# Fitting an antibody to a bacterial ArsR-type protein

The target is a bacterial HTH arsR-type domain-containing protein: MCNSNDSDVKAKFIRGFADKTRLQILQCMMDGEKTVSEIVEITQGNQSNISQHLNCLKGCGIILGRQEGKYVHYSLRNKQIEQLLTMFDVVFREVQNAVASCDKNDACLSQKGENAHDR

The starting binder is an antibody Fv: VH: QVQLVQSGAEVKKPGSSVKVSCKASGGSSSIFFLSWVRQAPGQGLEYLGWIYSLLDTTKYNEKFKGRVTITADKSTSTAYMELSSLRSEDTAVYYCARGNRKEPHSLFSFAYWGQGTMVTVSS VL: DVVMTQSPLSLPVTLGQPASISCRSSQSLVDSDGYTFLYWFQQRPGQSPRRLIYKGSVRSSGVPDRFSGSGSGTDFTLKISRVEAEDVGVYYCMQSIQLPPTFGQGTKLEIK

The predicted pose of the binder on its target:
């Protein structure tokens, strides 16, 4: 289904995190598993939108779902995902002022994108 | 074992503000969901609102809209509740409370309570 | 908001006898998946509240087994099989199925 290039697949994996709502959802799971309704409460978000992001994150292997009756309890896949999210925060705090105030960053990201169906 | 330790009693004049602190310790205290509840003398319990410290998201009981502000300092694992435009009716003990993360549906289960902070509003 | 109604509001009990406190909600506290969002708290004189029961019937850690919760839908009961001197205080039910969480008025338990 996708090209066999490791860089293409890795880029697809990394893009799975690059969404404000998804980052907030993942943060909700840093202190333990959560149901959809708990994530909706914390983020004050839309349940349909949150559920779609959860399905995408689960499908990409970033989070797990544990069934309990009709409830799904979502958690980070493993300790390594938790450590990755922690490292995102550590590095971001070092550069956050530059990222937030850099008009060139927005231009670079928009100019280097491929079309919508790229690898 | 989670412990919630609150700041000391305060005496305030009408029209002023009060800021009560609640420090969490034990377990992972950098990320937590924390609620505030108050109790006027001889009265029942009344919910004020919550904060989720990692996202700085808050929600307040509409009864207190505009007068309550809840904040957190993640580096010290401390939450703050500020009540402005104080009235004599705001005389109460103010509690912080949180759930047990090991339990399902724990956000509002209030397994742990602070010791309370008496706020007295008098002229 | 969900209205929580307790009865009785005052409960004098002879030491060693059973006590029962009723809590009624204005809507069901059981969600479509069967989870019960009903809690009981004890507040001894001069102390902060202490959670006794969650999920309608599950005792919190460290709560003596003389305390039990039961009920369904909108009607819940806290029972103390044998009242002891340290049980003096005010008991509150609370719901969290609909926000904000709301409490009953409290039931003051006294030894007569």
């Amino acid at each position: 289904m996708c090209n066999s290039n490791d860089s293409d697949v890795k880029a697809k994996f990394i893009r799975g995190f690059a969404d404000k709502t998804r980052l907030q959802i993942l943060q909700c799971m840093m202190d333990g598993e959560k149901t959809v309704s708990e994530i909706v409460e914390i983020t004050q978000g839309n349940q349909s939108n949150i559920s779609q992001h959860l399905n995408c994150l689960k499908g990409c292997g970033i989070i797990l779902g544990r069934q309990e009756g009709k409830y799904v309890h979502y958690s980070l896949r493993n300790k390594q995902i938790e450590q990755l999210l922690t490292m995102f925060d550590v590095v971001f705090r070092e550069v956050q002022n530059a990222v937030a105030s850099c008009d060139k960053n927005d231009a670079c990201l928009s100019q280097k994108g491929e079309n919508a169906h790229d690898r | 074992q989670v412990q919630l330790v609150q700041s000391g009693a305060e005496v305030k004049k009408p029209g002023s503000s009060v800021k009560v602190s609640c420090k969490a310790s034990g377990g992972s205290s950098s990320i937590f969901f924390l609620s505030w509840v108050r109790q006027a003398p001889g009265q029942g319990l009344e919910y004020l609102g919550w904060i989720y410290s990692l996202l700085d998201t808050t929600k307040y009981n509409e009864k207190f809209k505009g007068r309550v502000t809840i904040t957190a300092d993640k580096s010290t694992s401390t939450a703050y509740m500020e009540l402005s435009s104080l009235r004599s009716e705001d005389t109460a003990v103010y509690y912080c409370a949180r759930g047990n993360r090991k339990e399902p549906h724990s956000l509002f289960s209030f397994a742990y309570w602070g010791q309370g902070t008496m706020v007295t509003v008098s002229s | 908001d969900v209205v929580m109604t307790q009865s009785p509001l005052s409960l004098p009990v002879t030491l060693g006898q059973p006590a029962s406190i009723s809590c009624r909600s204005s809507q069901s506290l059981v969600d479509s998946d069967g989870y019960t969002f009903l809690y009981w708290f004890q507040q001894r004189p001069g102390q902060s509240p202490r959670r006794l029961i969650y999920k309608g019937s599950v005792r919190s850690s460290g709560v003596p087994d003389r305390f039990s919760g039961s009920g369904s839908g909108t009607d819940f009961t806290l029972k103390i099989s044998r009242v002891e001197a340290e049980d003096v205080g005010v008991y509150y039910c609370m719901q969290s199925i609909q926000l904000p969480p709301t409490f009953g008025q409290g039931t003051k338990l006294e030894i007569k």

The site includes helical residues Gln24, Gln27, Cys28, Glu38, Glu41 and Ile42, loop residues Asp31 and Gln44, and a strand region bearing Arg66, Glu68, Tyr71 and His73. Target residues have no prefix, while H: and L: mark the antibody's heavy and light chains, each numbered sequentially.

All structures and binding effects here come from computation, not experiment. Each variant is made from, and compared with, the best design so far, called the template.

## The heavy-chain loops and the target helices

What happens with H:phenylalanine 33 to glutamine and H:leucine 55 to serine?

Prediction: The pair is very harmful. In the template, H:Phe33 rests on Ile42, and H:Leu55 lies against Gln24 and Gln27. The variant cannot be placed reliably on the target, perhaps because both polar replacements offer less nonpolar surface.

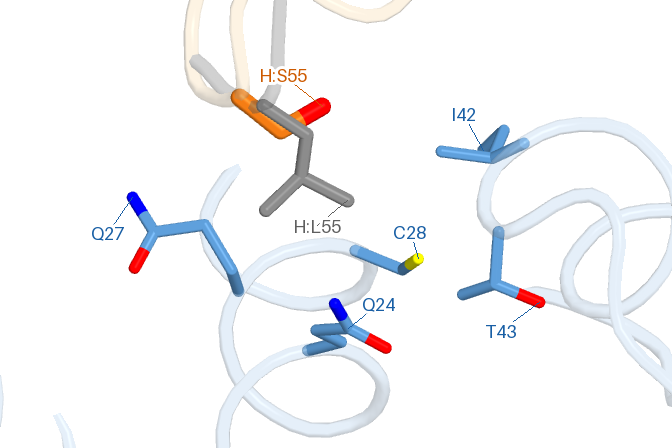
H:leucine 55 to serine near Gln24 and Gln27, with the old side chain gray, the new one orange and target residues blue. The close-ups each come from a single predicted structure, whose polar contacts are dashed; some don't hold up in repeat predictions, and the text doesn't count them.

How about H:histidine 105 to asparagine with H:leucine 107 to asparagine?

Prediction: This is harmful. H:Asn105 hydrogen-bonds to Thr35 but gives up the histidine's contact with Tyr71. H:Asn107 hydrogen-bonds to Glu41 but, unlike leucine, misses Ile42. The bond from H:Trp50 to Glu41 also disappears. The new hydrogen bonds apparently do not repay these losses.

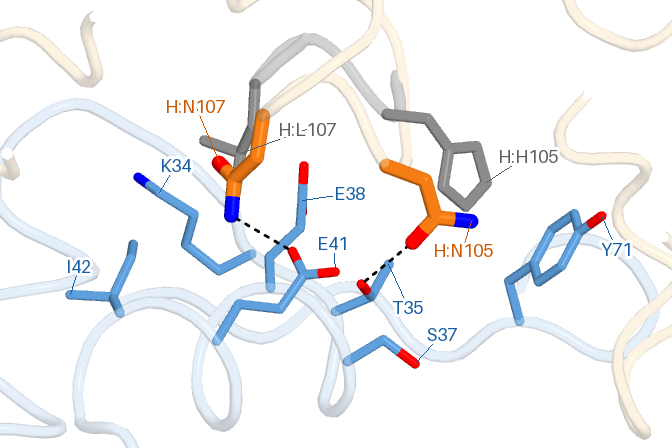
H:histidine 105 and H:leucine 107 to asparagine, with Thr35, Glu38, Glu41, Ile42 and Tyr71.

What follows from H:tryptophan 50 to asparagine and H:leucine 107 to histidine?

Prediction: Severe harm is expected. Both original side chains lie against Glu41 and Ile42, and the tryptophan also hydrogen-bonds to Glu41. No dependable binding arrangement emerges, plausibly because this patch loses two hydrophobic partners at once.

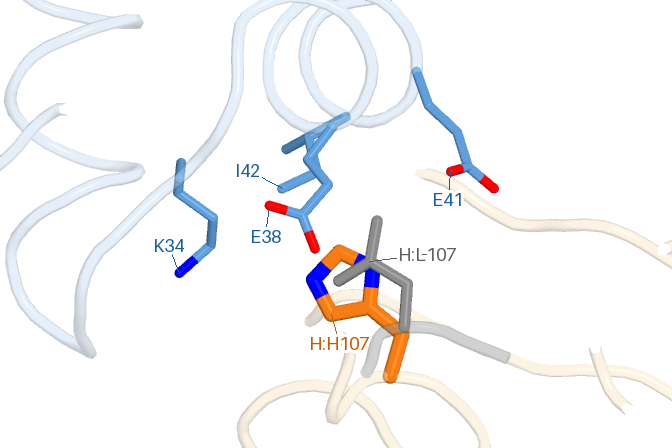
H:leucine 107 to histidine beside Glu38, Glu41 and Ile42.

What do H:tryptophan 50 to methionine and H:tyrosine 52 to asparagine do?

Prediction: Together they are harmful. H:Met50 holds none of the tryptophan's contacts steadily. H:Tyr52 touches Cys28, Asp31 and Ile42 and hydrogen-bonds to Asp31 and the Gln27 backbone, whereas H:Asn52 only bonds to the Ile42 backbone. The antibody shifts and loses other hydrogen bonds, suggesting that the rings help seat it.

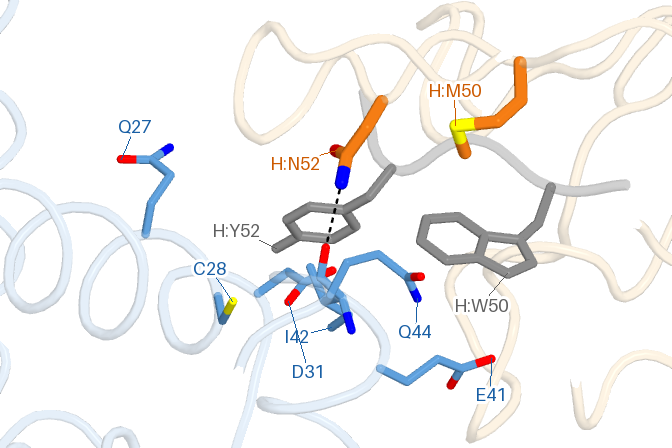
H:tryptophan 50 to methionine and H:tyrosine 52 to asparagine, with Cys28, Asp31, Glu41 and Ile42.

## Both chains, from the helices to Tyr71

What is the effect of H:tyrosine 52 to arginine with L:tyrosine 35 to alanine?

Prediction: It is strongly harmful. A flexible, charged side chain replaces the ring beside Cys28 and Ile42, while alanine removes the ring that meets Tyr71. The modelled complex is too uncertain to show which loss matters more.

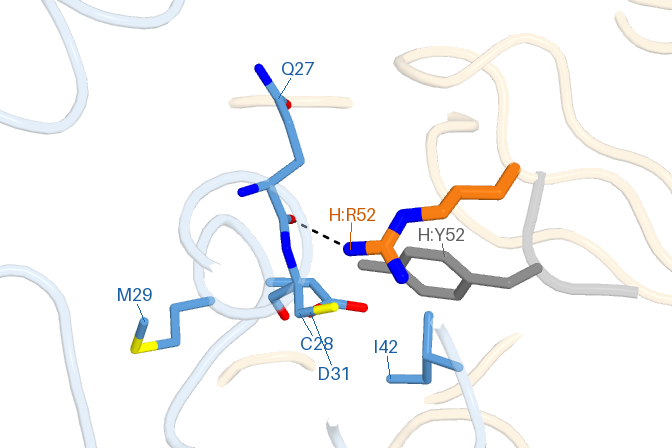
H:tyrosine 52 to arginine near Gln27, Cys28, Asp31 and Ile42.

How does H:proline 104 to serine fare alongside L:aspartate 31 to isoleucine?

Prediction: The combination is very harmful. H:Pro104 only grazes His73, but L:Asp31 both touches and hydrogen-bonds to Tyr71. An isoleucine side chain cannot make that bond, which may help explain why the variant has no trustworthy placement.

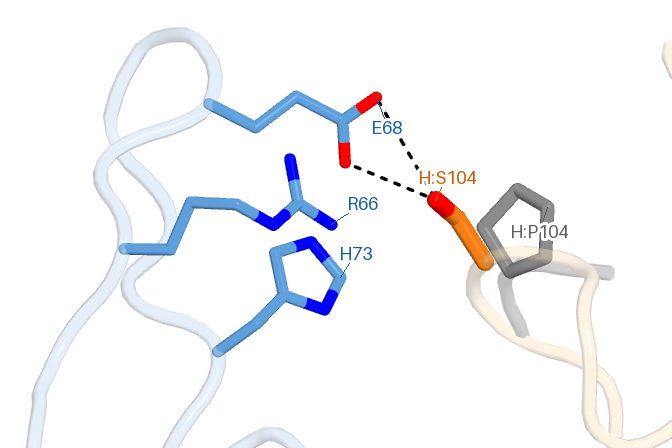
H:proline 104 to serine near Arg66, Glu68 and His73.

## The stretch from Glu38 to Gln44

What comes of H:serine 106 to glycine and H:leucine 107 to isoleucine?

Prediction: They are harmless but bring no gain, so the template stays. H:Ser106 bonds to Glu38 through its backbone, as does glycine. H:Ile107 remains against Glu38 and Glu41, trading Ile42 for Lys34. Similar hydrophobic bulk seems sufficient here, even though H:His105 loses its backbone bond to Glu38.

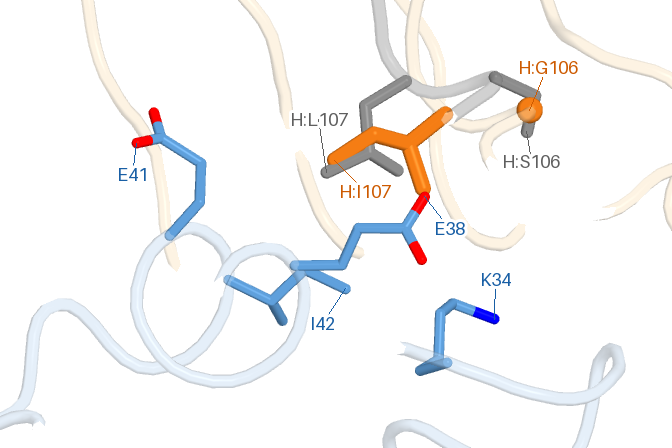
H:serine 106 to glycine and H:leucine 107 to isoleucine, with Lys34, Glu38, Glu41 and Ile42.

And H:tryptophan 50 to proline with H:leucine 107 to aspartate?

Prediction: These mutations are highly harmful. Proline removes the large ring covering Glu41, Ile42 and Gln44. Aspartate would bring a negative charge beside Glu38 and Glu41, where repulsion is likely. No convincing complex is found.

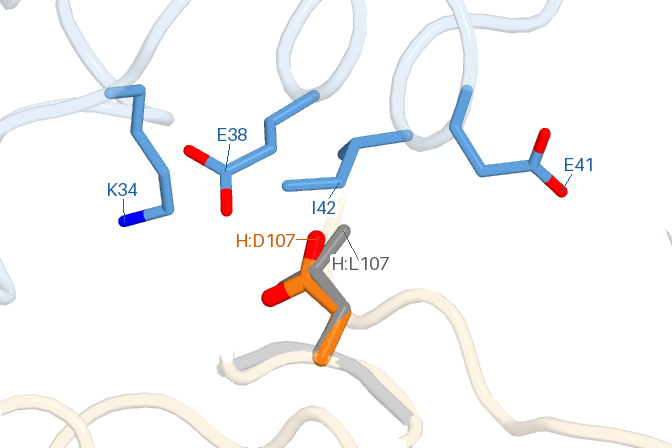
H:leucine 107 to aspartate, overlaid on the template's pose near Glu38 and Glu41.

What about H:phenylalanine 33 to isoleucine and H:threonine 58 to leucine?

Prediction: The expected harm is large. In the template, H:Phe33 meets Ile42 and the H:Thr58 backbone bonds to Gln44, but the variant's position is uncertain. Leucine could in principle keep a backbone bond, so the missing ring is a reasonable suspect, though an unproven one.

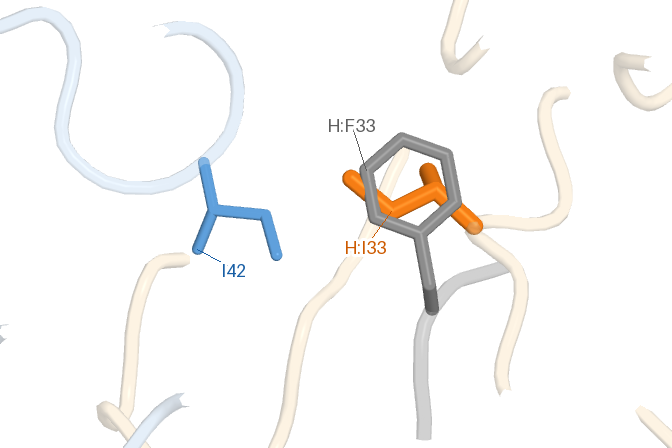
H:phenylalanine 33 to isoleucine beside Ile42.

How do H:tyrosine 52 to tryptophan and H:threonine 57 to glutamate affect the design?

Prediction: They are very harmful. Both original residues meet Ile42, the threonine by hydrogen-bonding to its backbone. Tryptophan may be too bulky, and glutamate lacks threonine's hydrogen-bond donor. Without a reliable structure for the variant, both explanations remain tentative.

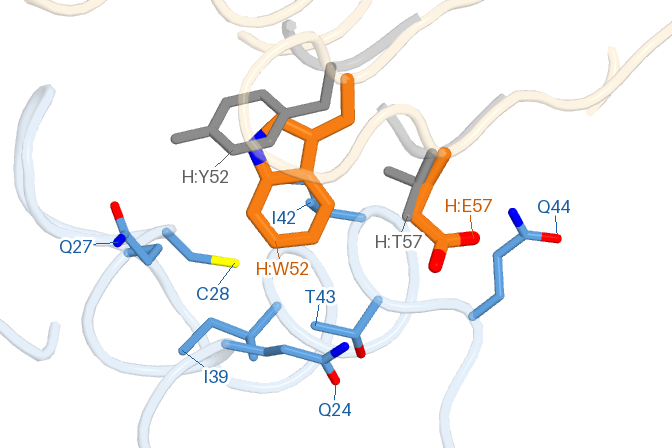
H:tyrosine 52 to tryptophan and H:threonine 57 to glutamate, overlaid on the template's pose near Gln27, Cys28 and Ile42.

## Around the target's Glu41 and Asp31

What results from H:proline 104 to serine with L:leucine 99 to lysine?

Prediction: The pair is helpful, and this variant becomes the template. H:Ser104 lightly brushes Glu38 and Glu68 as well as His73, and L:Lys99 touches Glu41 as leucine did. The contacts explain little, though a positive charge may suit this acidic patch. The serine's presence here hints that L:Ile31 was its harmful partner earlier.

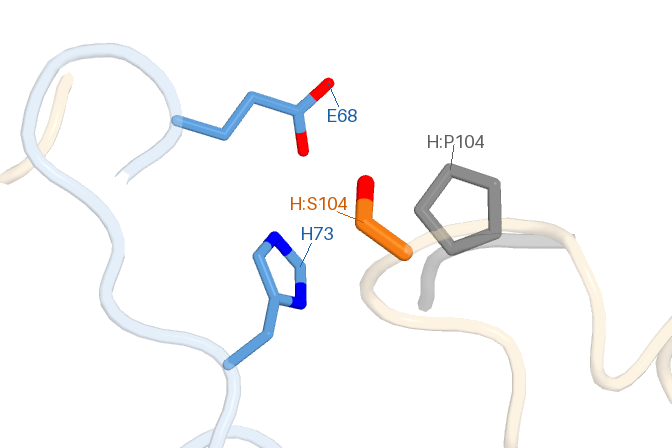
H:proline 104 to serine near Glu68 and His73.

What happens with H:tyrosine 52 to phenylalanine and H:arginine 101 to asparagine?

Prediction: This is helpful, and both mutations join the template. H:Phe52 lies against Gln27, Cys28 and Ile42 without tyrosine's hydrogen bonds. H:Asn101 keeps arginine's bond to the target's Asp31 backbone but no longer presses against that residue. Burying a hydroxyl costs interactions with water, so tyrosine's bonds may have been worth little.

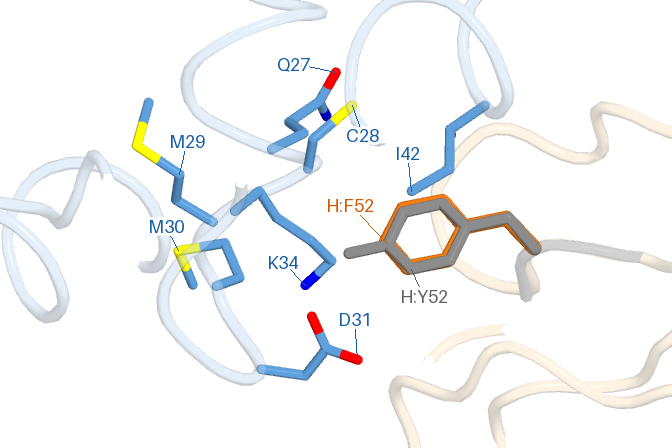
H:tyrosine 52 to phenylalanine among Gln27, Cys28, Asp31 and Ile42.

What do the reversals H:phenylalanine 52 to tyrosine and L:lysine 99 to leucine do?

Prediction: Going back is harmful. Tyrosine regains hydrogen bonds to Asp31 and the backbones of Gln27 and Cys28, while leucine still touches Glu41 but carries no charge. Extra hydrogen bonds do not guarantee a better design, although the two effects cannot be separated here.

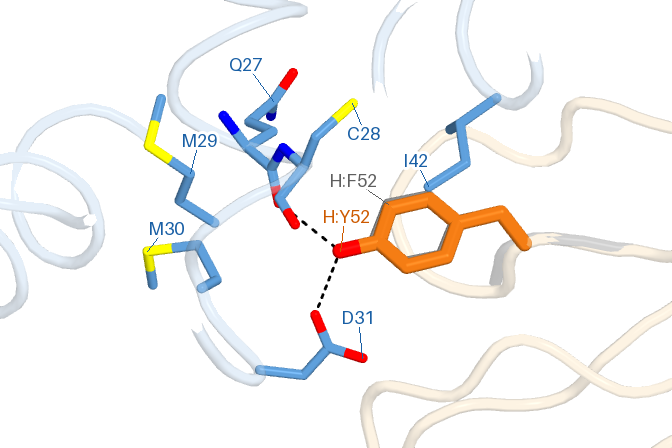
H:phenylalanine 52 to tyrosine among Gln27, Cys28, Asp31 and Ile42.

## The strand region and its neighboring helices

How does H:leucine 55 to serine fare with H:histidine 105 to phenylalanine?

Prediction: The change is very harmful. H:Phe105 adds Thr35 and His73 to the histidine's contact with Tyr71. However, H:Ser55 only skims Gln27, where leucine covered both Gln24 and Gln27. The broader contact at the strands apparently cannot compensate.

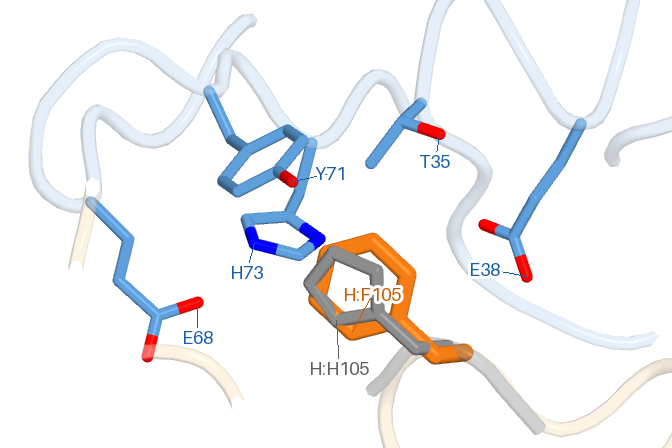
H:histidine 105 to phenylalanine near Thr35, Tyr71 and His73.

What if H:histidine 105 to phenylalanine comes with L:lysine 99 to asparagine?

Prediction: This is harmful, though less so. H:Phe105 makes the same contacts, L:Asn99 hydrogen-bonds to Glu41 in place of lysine's packing, and H:Ser104 gains bonds to Glu33 and Arg66. Losing lysine's charge or histidine's polarity may outweigh these additions. The milder result suggests that H:Ser55 contributed to the previous drop.

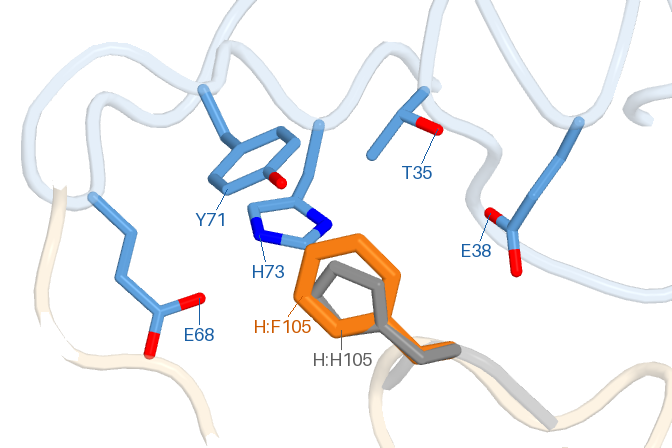
H:histidine 105 to phenylalanine with Thr35, Glu38, Glu68, Tyr71 and His73.

What follows from H:phenylalanine 33 to isoleucine and H:threonine 57 to leucine?

Prediction: Severe harm is expected. The mutations remove a ring that meets Ile42 and a hydroxyl suited to bonding with its backbone. The antibody has no well-defined placement, consistent with Ile42 serving as an anchor.

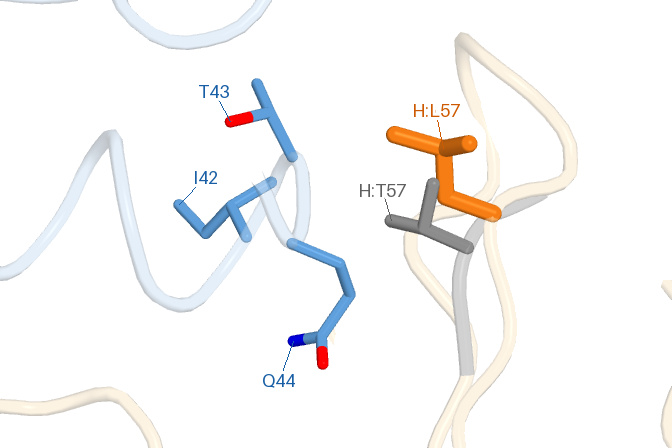
H:threonine 57 to leucine beside Ile42, Thr43 and Gln44.

What is the effect of L:aspartate 33 to tyrosine with L:phenylalanine 37 to tryptophan?

Prediction: It is helpful, and the template takes on both mutations. L:Tyr33 meets Lys70 and Tyr71, as aspartate did, and L:Trp37 just reaches Tyr71, whereas phenylalanine had no lasting contact. H:Ser104 gains a hydrogen bond to Arg66, while H:His105 bonds to Glu68 and touches His73. The larger rings may help both chains settle against the strands.

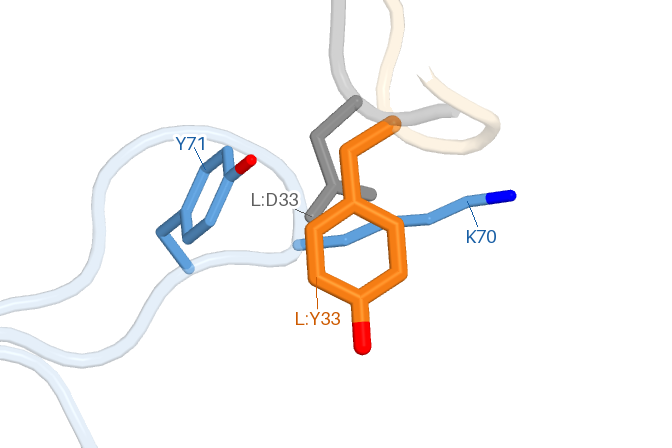
L:aspartate 33 to tyrosine beside Lys70 and Tyr71.

## The whole interface

That last variant is the best overall: VH: QVQLVQSGAEVKKPGSSVKVSCKASGGSSSIFFLSWVRQAPGQGLEYLGWIFSLLDTTKYNEKFKGRVTITADKSTSTAYMELSSLRSEDTAVYYCARGNNKESHSLFSFAYWGQGTMVTVSS VL: DVVMTQSPLSLPVTLGQPASISCRSSQSLVDSYGYTWLYWFQQRPGQSPRRLIYKGSVRSSGVPDRFSGSGSGTDFTLKISRVEAEDVGVYYCMQSIQKPPTFGQGTKLEIK

It carries H:Phe52, H:Asn101, H:Ser104, L:Tyr33, L:Trp37 and L:Lys99. It is predicted to be far better than the start, with a confidently modelled interface. The mutations arrived in pairs, so none earns individual credit.

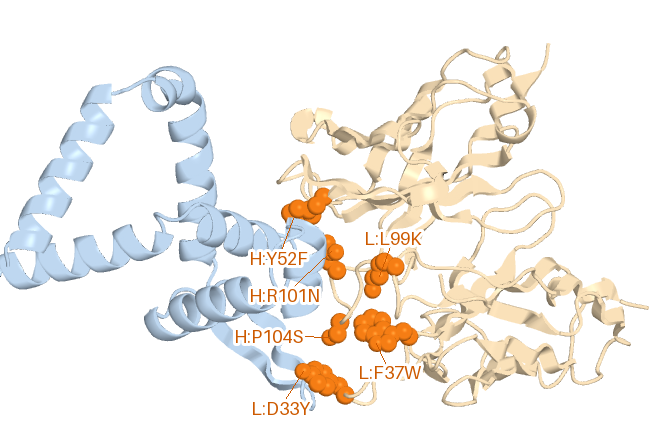
The final complex, with the target pale blue, the binder pale orange and side chains that differ from the start as orange spheres.

The predictions favor a hydrophobic core around Glu41 and Ile42, with aromatic rings at H:33, H:50 and H:52 and leucine or isoleucine at H:107. Around it, they favor keeping H:Leu55 against Gln24 and Gln27, H:Thr57 bonded to the Ile42 backbone, and the backbone bonds from H:58 to Gln44 and H:106 to Glu38.

Toward the strands, the preferred design surrounds Tyr71 with light-chain aromatic rings and a hydrogen bond from L:Asp31, and places polar side chains at H:104 and H:105. A positive charge at L:99 appears to suit Glu41.

The predictions argue against small or polar replacements in the core, a bulkier or charged residue at H:52, negative charge beside Glu38 and Glu41, and giving up close packing merely to add hydrogen bonds.